The binder, an antibody Fv, covers a mostly helical face of an excisionase from Pseudomonadota, including a short loop between two helices. The structures and binding effects described here all come from computation, and none has been measured.

Target sequence: MKNDYSIKNEVPAQSTLLSTRYVRLKLFSELTGYSVKALQRKIEDGIWREGQEYLRGPDGRILVDVLGYDKWVQS

Starting design: VH: QVQLVQSGAEVKKPGSSVKVSCKASGYTFTDYHMHWVRQAPGQGLEWMGWIDPEDGETQYNEKFKGRVTITADKSTSTAYMELSSLRSEDTAVYYCARLHPIRGYWGQGTTVTVSS VL: DIQMTQSPSSLSASVGDRVTITCKASQNIYFFFAWYQQKPGKAPKSLISSADRLQSGVPSRFSGSGSGTDFTLTISSLQPEDFATYFCQQFGSSPHTFGQGTKVEIK

The predicted pose of the binder on its target:
Amino acid sequence: MKNDYSIKNEVPAQSTLLSTRYVRLKLFSELTGYSVKALQRKIEDGIWREGQEYLRGPDGRILVDVLGYDKWVQS
Amino acid sequence: QVQLVQSGAEVKKPGSSVKVSCKASGYTFTDYHMHWVRQAPGQGLEWMGWIDPEDGETQYNEKFKGRVTITADKSTSTAYMELSSLRSEDTAVYYCARLHPIRGYWGQGTTVTVSS
Amino acid sequence: DIQMTQSPSSLSASVGDRVTITCKASQNIYFFFAWYQQKPGKAPKSLISSADRLQSGVPSRFSGSGSGTDFTLTISSLQPEDFATYFCQQFGSSPHTFGQGTKVEIK
């Protein structure tokens, strides 16, 4: 029962995503079933606000704040 | 208010194809992925794939790769699932579903029977 | 593929009983997890999302808990309309996968 331990430690995208509160927009879309364009419109229309539901990273890409999203859904 | 209405039951012969439709209403069709899930008699649920109706991007369960095609028509708010090279084990109820983690909606199901 | 192991596969209970159903994921899926209820001849109904968020119109006797790999659905006081099959689902990785189901039957 030993065969998966080193693989999980070396390459787990889950470990990288596990340690972060923030998820790239496309991954968030794939997990939740919102279209990417619907998420982009929430940002463009001000329904989602920087520092609340997302941040814009140094490279210009959108990172969804999973906790901010959870609060927004519950509001 | 959200409704997913599927096409009627189908009886098919092995080796043929089936195409099931799913008409969405009560929400903006292009804002959400549409999933297809099937259930064989007495069995659990099996995810087949999704489509993003906005741009037509799809993701399929590799179990069905090469046999399943999921499409969407934005003008009619209708998703389609086509399964080819049908076998007797493809006998199942096929569901379309908007699987959103907070609010999910399911179509009524379409029974597909594959028999000689 | 992430395997979802659901326990028990079936159970018998009486009206008023507290019922607990578990689901274990073979890998960490965080809160990307849902519960569904299905009655014979009917489509599944979404019951709980994000492991613990009740869907609109779901009675408060239903509750969900867990994160990561171990998830639990609890019905605090079973009602006649709760006799059904319950499925768990992960959507933290593709392909999305379901548990085999738990049939809750009247004793």

HC and LC mark the binder's heavy and light chains, each numbered sequentially. At the start, the HC lies along the target loop Gly33–Ser35, with acidic side chains facing target Lys26, Lys37 and Arg41. LC aromatics rest on target Leu18, Leu31 and Val66. Each trial mutates the parent, meaning the best design so far, and is compared with it.

Problem: What do HC Asp52→Glu and LC Tyr30→Leu do together?

Solution: The pair is predicted to be deleterious, so the parent stays. In CDR-H2, the longer Glu52 keeps target Ser35 and adds a hydrogen bond to the backbone of target Val36. In CDR-L1, position 30 trades target Leu18 for Thr20. The binder also shifts, which may offset the new bond.

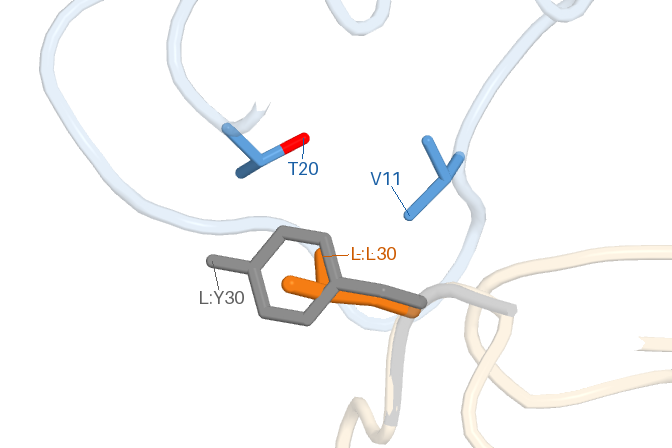
LC Tyr30→Leu near target Val11 and Thr20, with the old binder overlaid on the new pose (old side chain gray, new orange, target blue). The close-ups each come from a single predicted structure, whose polar contacts are dashed; a bond that most other predictions lack is treated as absent in the text.

Problem: How do HC Glu54→Ser and HC Pro101→Asn fare?

Solution: The modelled interaction gets stronger, and both are kept. Ser54 gives up a salt bridge to target Lys37 but still lies against it. In CDR-H3, Pro101 only packed on target Thr32, whereas Asn101 adds a backbone hydrogen bond there and packs against and hydrogen-bonds to target Tyr69. Asparagine has the backbone NH that proline lacks, a plausible advantage, though neither mutation is tested alone.

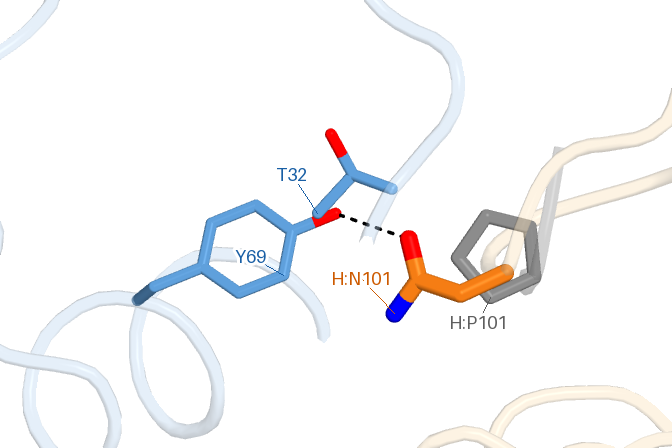
HC Pro101→Asn beside target Thr32 and Tyr69.

Problem: What follows from LC Asn28→Tyr?

Solution: It is predicted to be beneficial and joins the parent. Asn28, in CDR-L1, only grazed target Ala13 and Leu17. Tyrosine packs on target Thr16, probably because its larger ring bridges the gap.

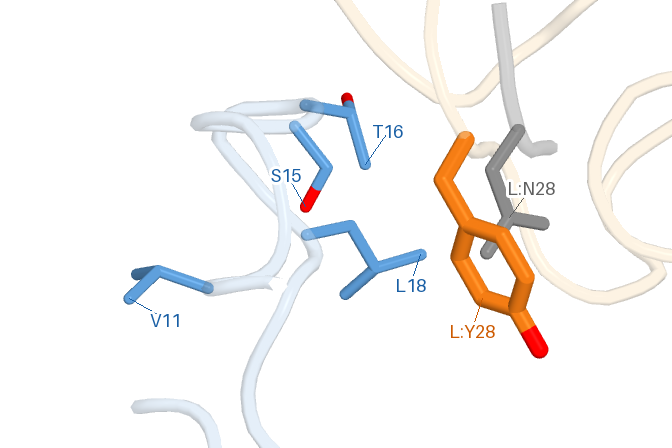
LC Asn28→Tyr near target Val11, Ser15, Thr16 and Leu18.

Problem: What about HC Gly104→Ser with LC Tyr30→Leu, Phe91→Asn and Ser93→Lys?

Solution: This design scores above the parent and replaces it. The contacts do not explain why. Leu30 only brushes target Val66, where tyrosine had packed on Val66 and Leu67. Position 91 remains marginal, and positions 104 and 93 make no lasting contact. Leu30 was also in the first, deleterious pair, so its own effect is unresolved.

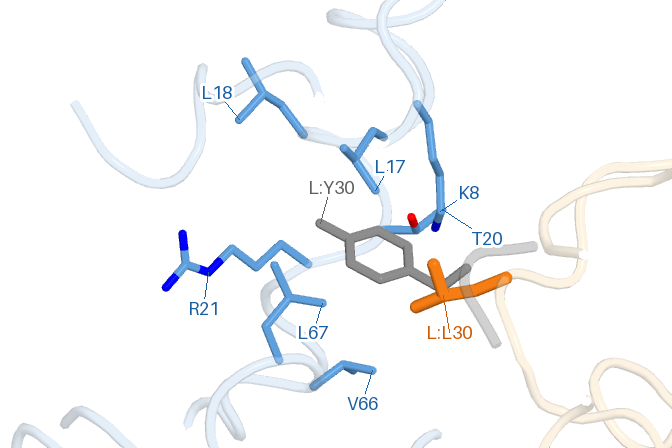
LC Tyr30→Leu near target Thr20, Val66 and Leu67.

Problem: How do HC Ile102→Leu and LC Phe32→Val compare with the parent?

Solution: They are predicted to be neutral and are set aside. Leucine covers target Val73 as isoleucine did. The smaller Val32 keeps target Leu31 but loses Val66. As the binder shifts, LC Leu30 meets target Thr20 and LC Phe31 meets target Phe28 and Thr32, perhaps compensating.

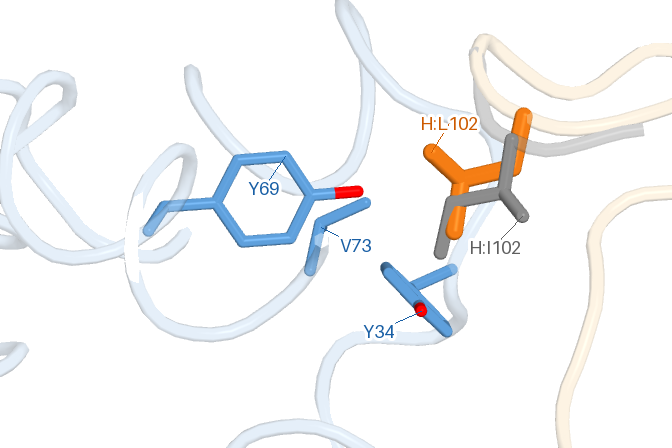
HC Ile102→Leu near target Tyr34, Tyr69 and Val73.

Problem: What happens with HC Tyr32→Ile and LC Leu30→Arg?

Solution: The modelled interaction gets weaker, and both are dropped. In CDR-H1, Tyr32 lay against target Tyr34, while isoleucine sits on Gly33 in a shifted pose. Arg30 finds no acidic partner and only skims target Thr20, Val23 and Leu27. The lost aromatic pairing or the unpaired charge could be responsible.

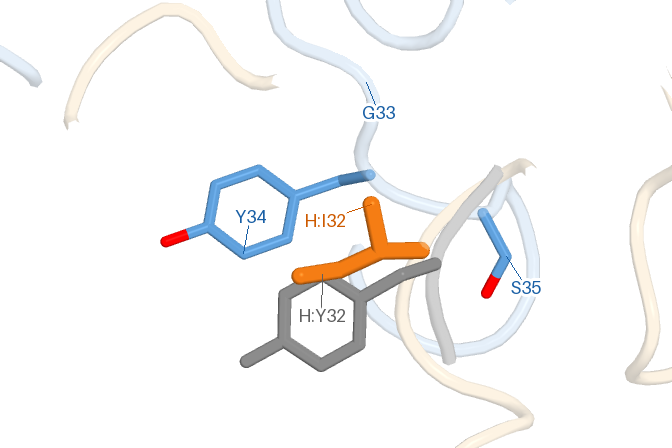
HC Tyr32→Ile beside target Gly33, Tyr34 and Ser35.

Problem: What is the effect of LC Gly92→Leu?

Solution: It scores level with the parent and is not kept. Glycine, in CDR-L3, hardly met target Leu31. Leucine reaches target Ile7, but this hydrophobic contact outside the main site appears to add little.

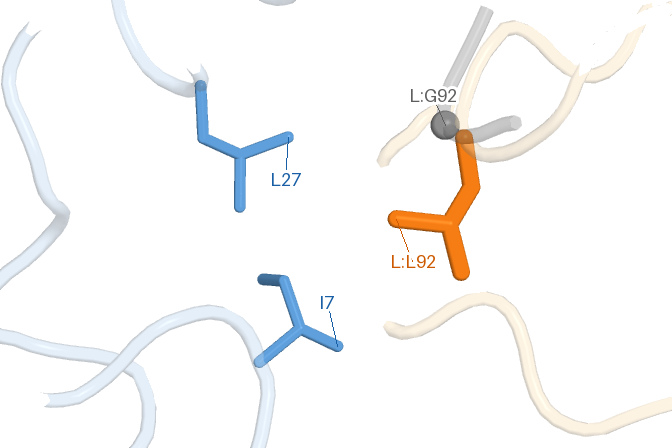
LC Gly92→Leu near target Ile7 and Leu27, with the old binder overlaid.

Problem: What comes of LC Asp52→His and LC Pro95→Ser?

Solution: Together they are predicted to be beneficial and are carried forward. Neither position holds a contact with the target before or after, but LC Lys93 now packs on target Leu27. The effect may be indirect, perhaps because losing the proline lets CDR-L3 settle differently.

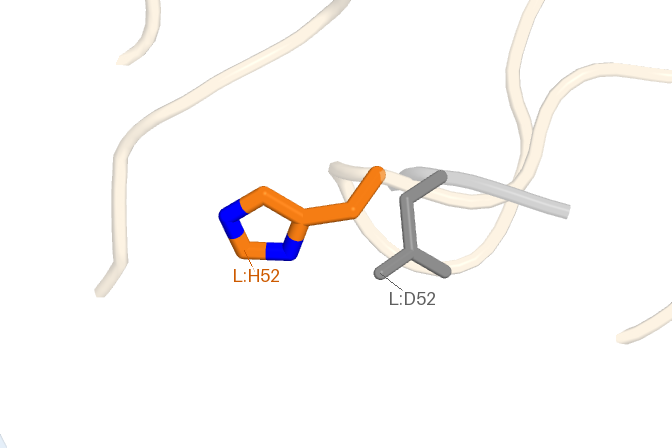
LC Asp52→His, with no target residue close enough to draw.

Problem: How do HC Tyr32→Leu and His33→Ser fare with LC Tyr28→Ser and Asn91→Phe?

Solution: The set scores far below the parent and is discarded. Leu32 still meets target Tyr34, and Phe91 still meets target Leu31. However, Ser33 loses histidine's hydrogen bond to target Ser29 despite adding one to the Gly33 backbone, and Ser28 leaves target Thr16. HC Trp50 and Ser54 also part from target Glu30 and Lys37. These scattered losses probably add up.

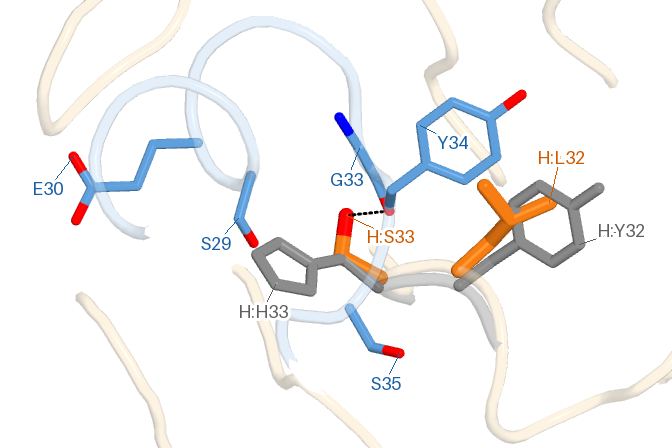
HC His33→Ser and Tyr32→Leu beside target Ser29, Gly33 and Tyr34.

Problem: What do HC Asn101→Leu and LC Arg53→Trp bring?

Solution: The pair is predicted to be deleterious, leaving the parent in place. Leu101 keeps the backbone bond to target Thr32 but has no polar group for target Tyr69 and loses that contact. Trp53, in CDR-L2, packs on target Asn3, Tyr5 and Gln74, where arginine made only glancing contact. This added surface seems not to repay the losses, which include LC Leu30 leaving target Val66.

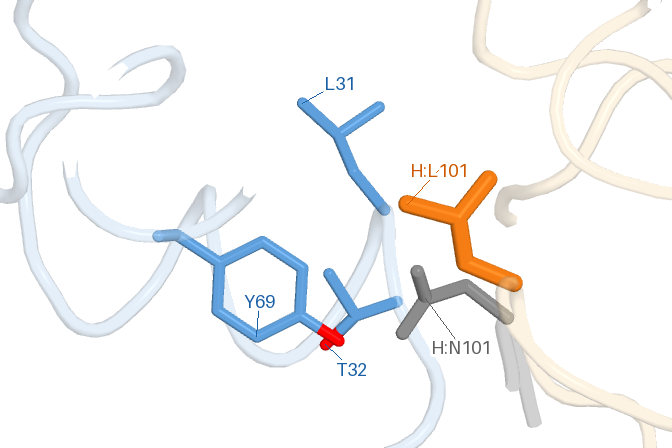
HC Asn101→Leu near target Leu31, Thr32 and Tyr69.

Problem: What does LC Gly92→Thr do?

Solution: The predicted effect is neutral, so glycine stays. Threonine, too, only grazes target Leu31. LC Arg53 gains a salt bridge to target Asp70, but CDR-L1 loses packing on target Val66 and Asp70, and HC Glu57 nears the like-charged target Glu30. These changes may cancel.

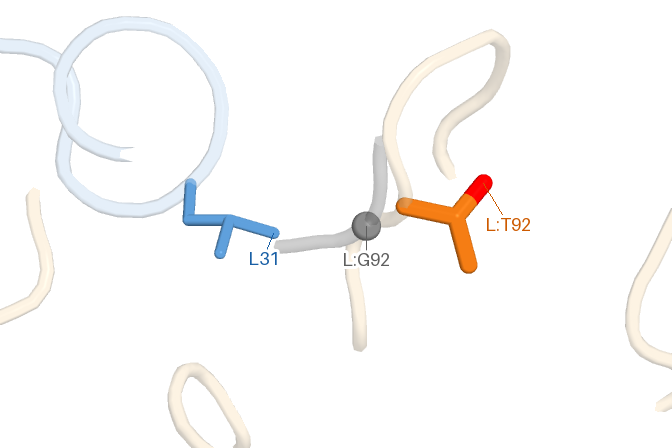
LC Gly92→Thr beside target Leu31, with the old binder overlaid.

Problem: What results from HC His33→Gln and Ile102→Leu with LC Leu30→Ala and Ser94→Arg?

Solution: The modelled interaction weakens, and none is kept. Leu102 and Arg94 preserve the contacts with target Val73 and Glu30. Gln33 still holds target Gly33 but, like serine earlier, misses Ser29, while the short Ala30 loses target Val66. Those two losses are the likeliest causes.

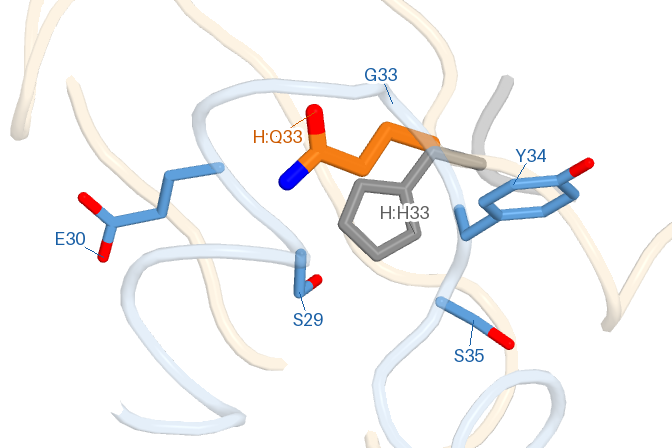
HC His33→Gln near target Ser29, Glu30 and Gly33.

Problem: Where does HC Asn101→Asp with LC Tyr28→Asn, His52→Ser and Asn91→Phe leave the design?

Solution: It scores about the same, and the parent stands. Unlike leucine, Asp101 keeps the hydrogen bond to target Tyr69, suggesting that a small polar group suits this spot. Phe91 packs on target Leu31 as asparagine did, and Ser52 makes no contact. Asn28 loosens from target Thr16 and LC Lys93 leaves target Leu27, with no evident net cost.

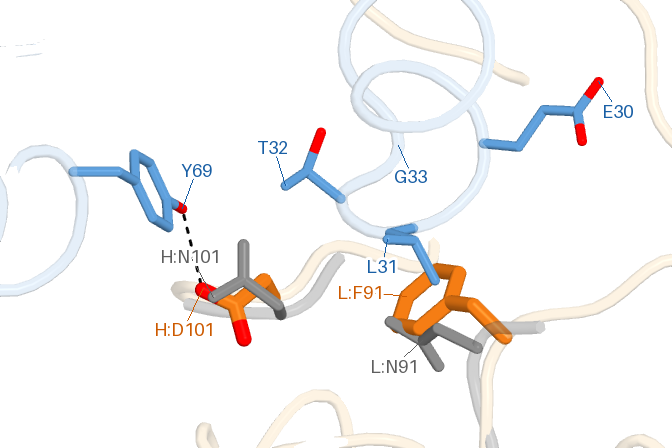
HC Asn101→Asp and LC Asn91→Phe near target Leu31, Thr32 and Tyr69.

Problem: What happens when HC His100→Asn accompanies LC Tyr28→Asn?

Solution: The result scores below the parent and is dropped. Asn100, in CDR-H3, still hydrogen-bonds to the backbone of target Thr32 but lacks the ring that packed across Thr32, Gly33 and Tyr34. HC Asp31 also loses a bond to target Ser35. Asn28 again loosens from target Thr16, but it was tolerated in the previous set, so suspicion falls more on position 100.

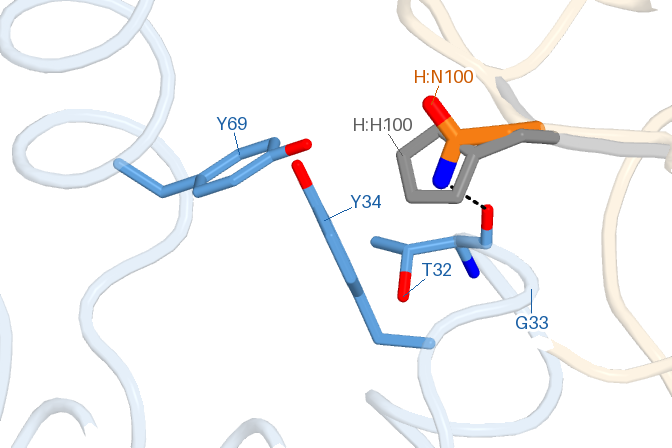
HC His100→Asn beside target Thr32, Gly33 and Tyr34.

Problem: How do HC Tyr32→Phe and HC Leu99→Pro perform?

Solution: They are predicted to be strongly deleterious and are not adopted. Phe32 keeps target Tyr34, and position 99 stays marginal. Elsewhere, HC His100 and Asp31 lose hydrogen bonds to target Thr32 and Ser35, and HC Ser54 leaves target Lys37. Proline may distort CDR-H3, though the missing tyrosine hydroxyl could also matter.

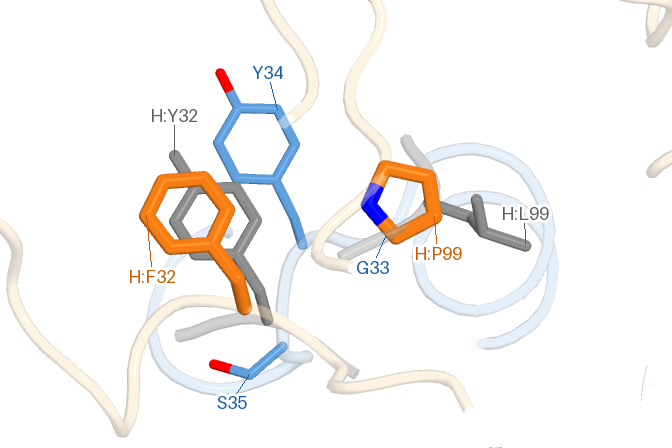
HC Tyr32→Phe and Leu99→Pro near target Gly33, Tyr34 and Ser35, with the old binder overlaid.

Problem: What about HC Asp31→Asn, His100→Ser and Ile102→Val with LC Ser94→Leu?

Solution: The modelled interaction gets much weaker, so the parent remains. Asn31 reduces a salt bridge with target Arg41 to a hydrogen bond, Ser100 loses histidine's packing on the target loop, and Leu94 loses a hydrogen bond to target Glu30. Val102 keeps target Val73. The binder shifts and HC Asn101 loses its backbone bond to target Thr32, suggesting a broadly loosened grip.

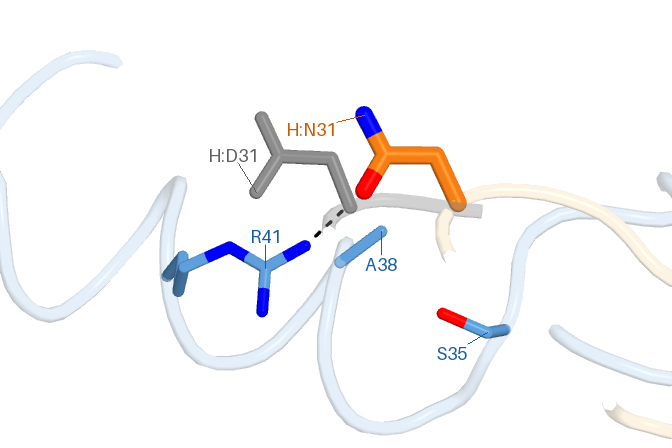
HC Asp31→Asn near target Ser35, Ala38 and Arg41.

Problem: What do HC Asp31→Gln and HC Glu57→Asp change?

Solution: The pair is predicted to be neutral and is not kept. Asp57 preserves the salt bridge to target Lys26. Gln31 loses the one to target Arg41 but retains its backbone bonds to target Ser35 and packing on Ala38, so the charge at position 31 appears dispensable here.

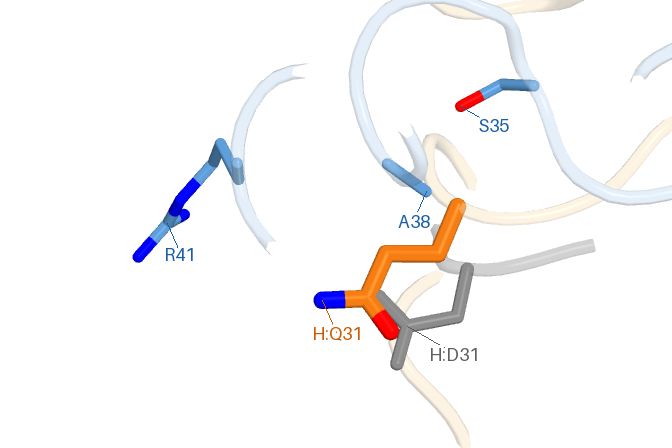
HC Asp31→Gln near target Ser35, Ala38 and Arg41.

The best design overall comes from the eighth trial and scores far above the start, with a confidently predicted interface. It carries HC Ser54, Asn101 and Ser104, and LC Tyr28, Leu30, His52, Asn91, Lys93 and Ser95.

Final design: VH: QVQLVQSGAEVKKPGSSVKVSCKASGYTFTDYHMHWVRQAPGQGLEWMGWIDPSDGETQYNEKFKGRVTITADKSTSTAYMELSSLRSEDTAVYYCARLHNIRSYWGQGTTVTVSS VL: DIQMTQSPSSLSASVGDRVTITCKASQYILFFFAWYQQKPGKAPKSLISSAHRLQSGVPSRFSGSGSGTDFTLTISSLQPEDFATYFCQQNGKSSHTFGQGTKVEIK

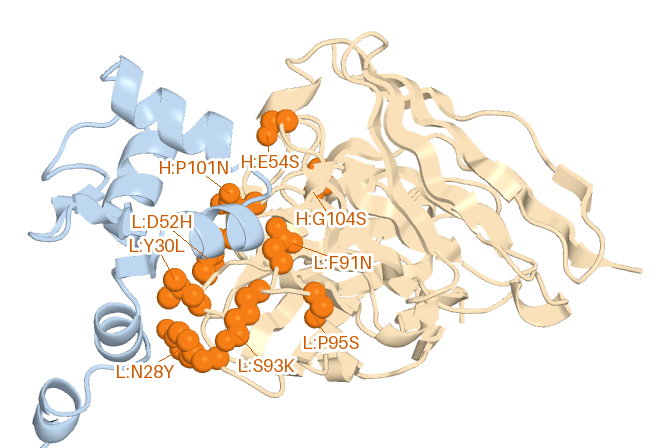
The final complex, with the target pale blue, the binder pale orange and side chains that differ from the start as orange spheres.

The predictions favor a binder that grips target Thr32–Ser35 through backbone hydrogen bonds from HC 31, 33, 100 and 101. Around these, they favor rings: HC Tyr32 on target Tyr34, HC His33 reaching target Ser29, and HC His100 across the loop. HC 101 suits a small polar side chain that can bond to target Tyr69. Aliphatic residues at HC 102 cover target Val73, while LC Leu30, Phe31 and Phe32 cover the hydrophobic patch at target Val66 and Leu31. LC Tyr28 on target Thr16 is the only predicted gain isolated to one mutation.

Salt bridges to target Lys37 and Arg41 look optional, and extra bulk at LC 92 brings no predicted benefit. Although the evidence comes from combined mutations, the predictions argue against replacing HC Tyr32, His33 or His100, placing proline at HC 99, or putting leucine at HC 101.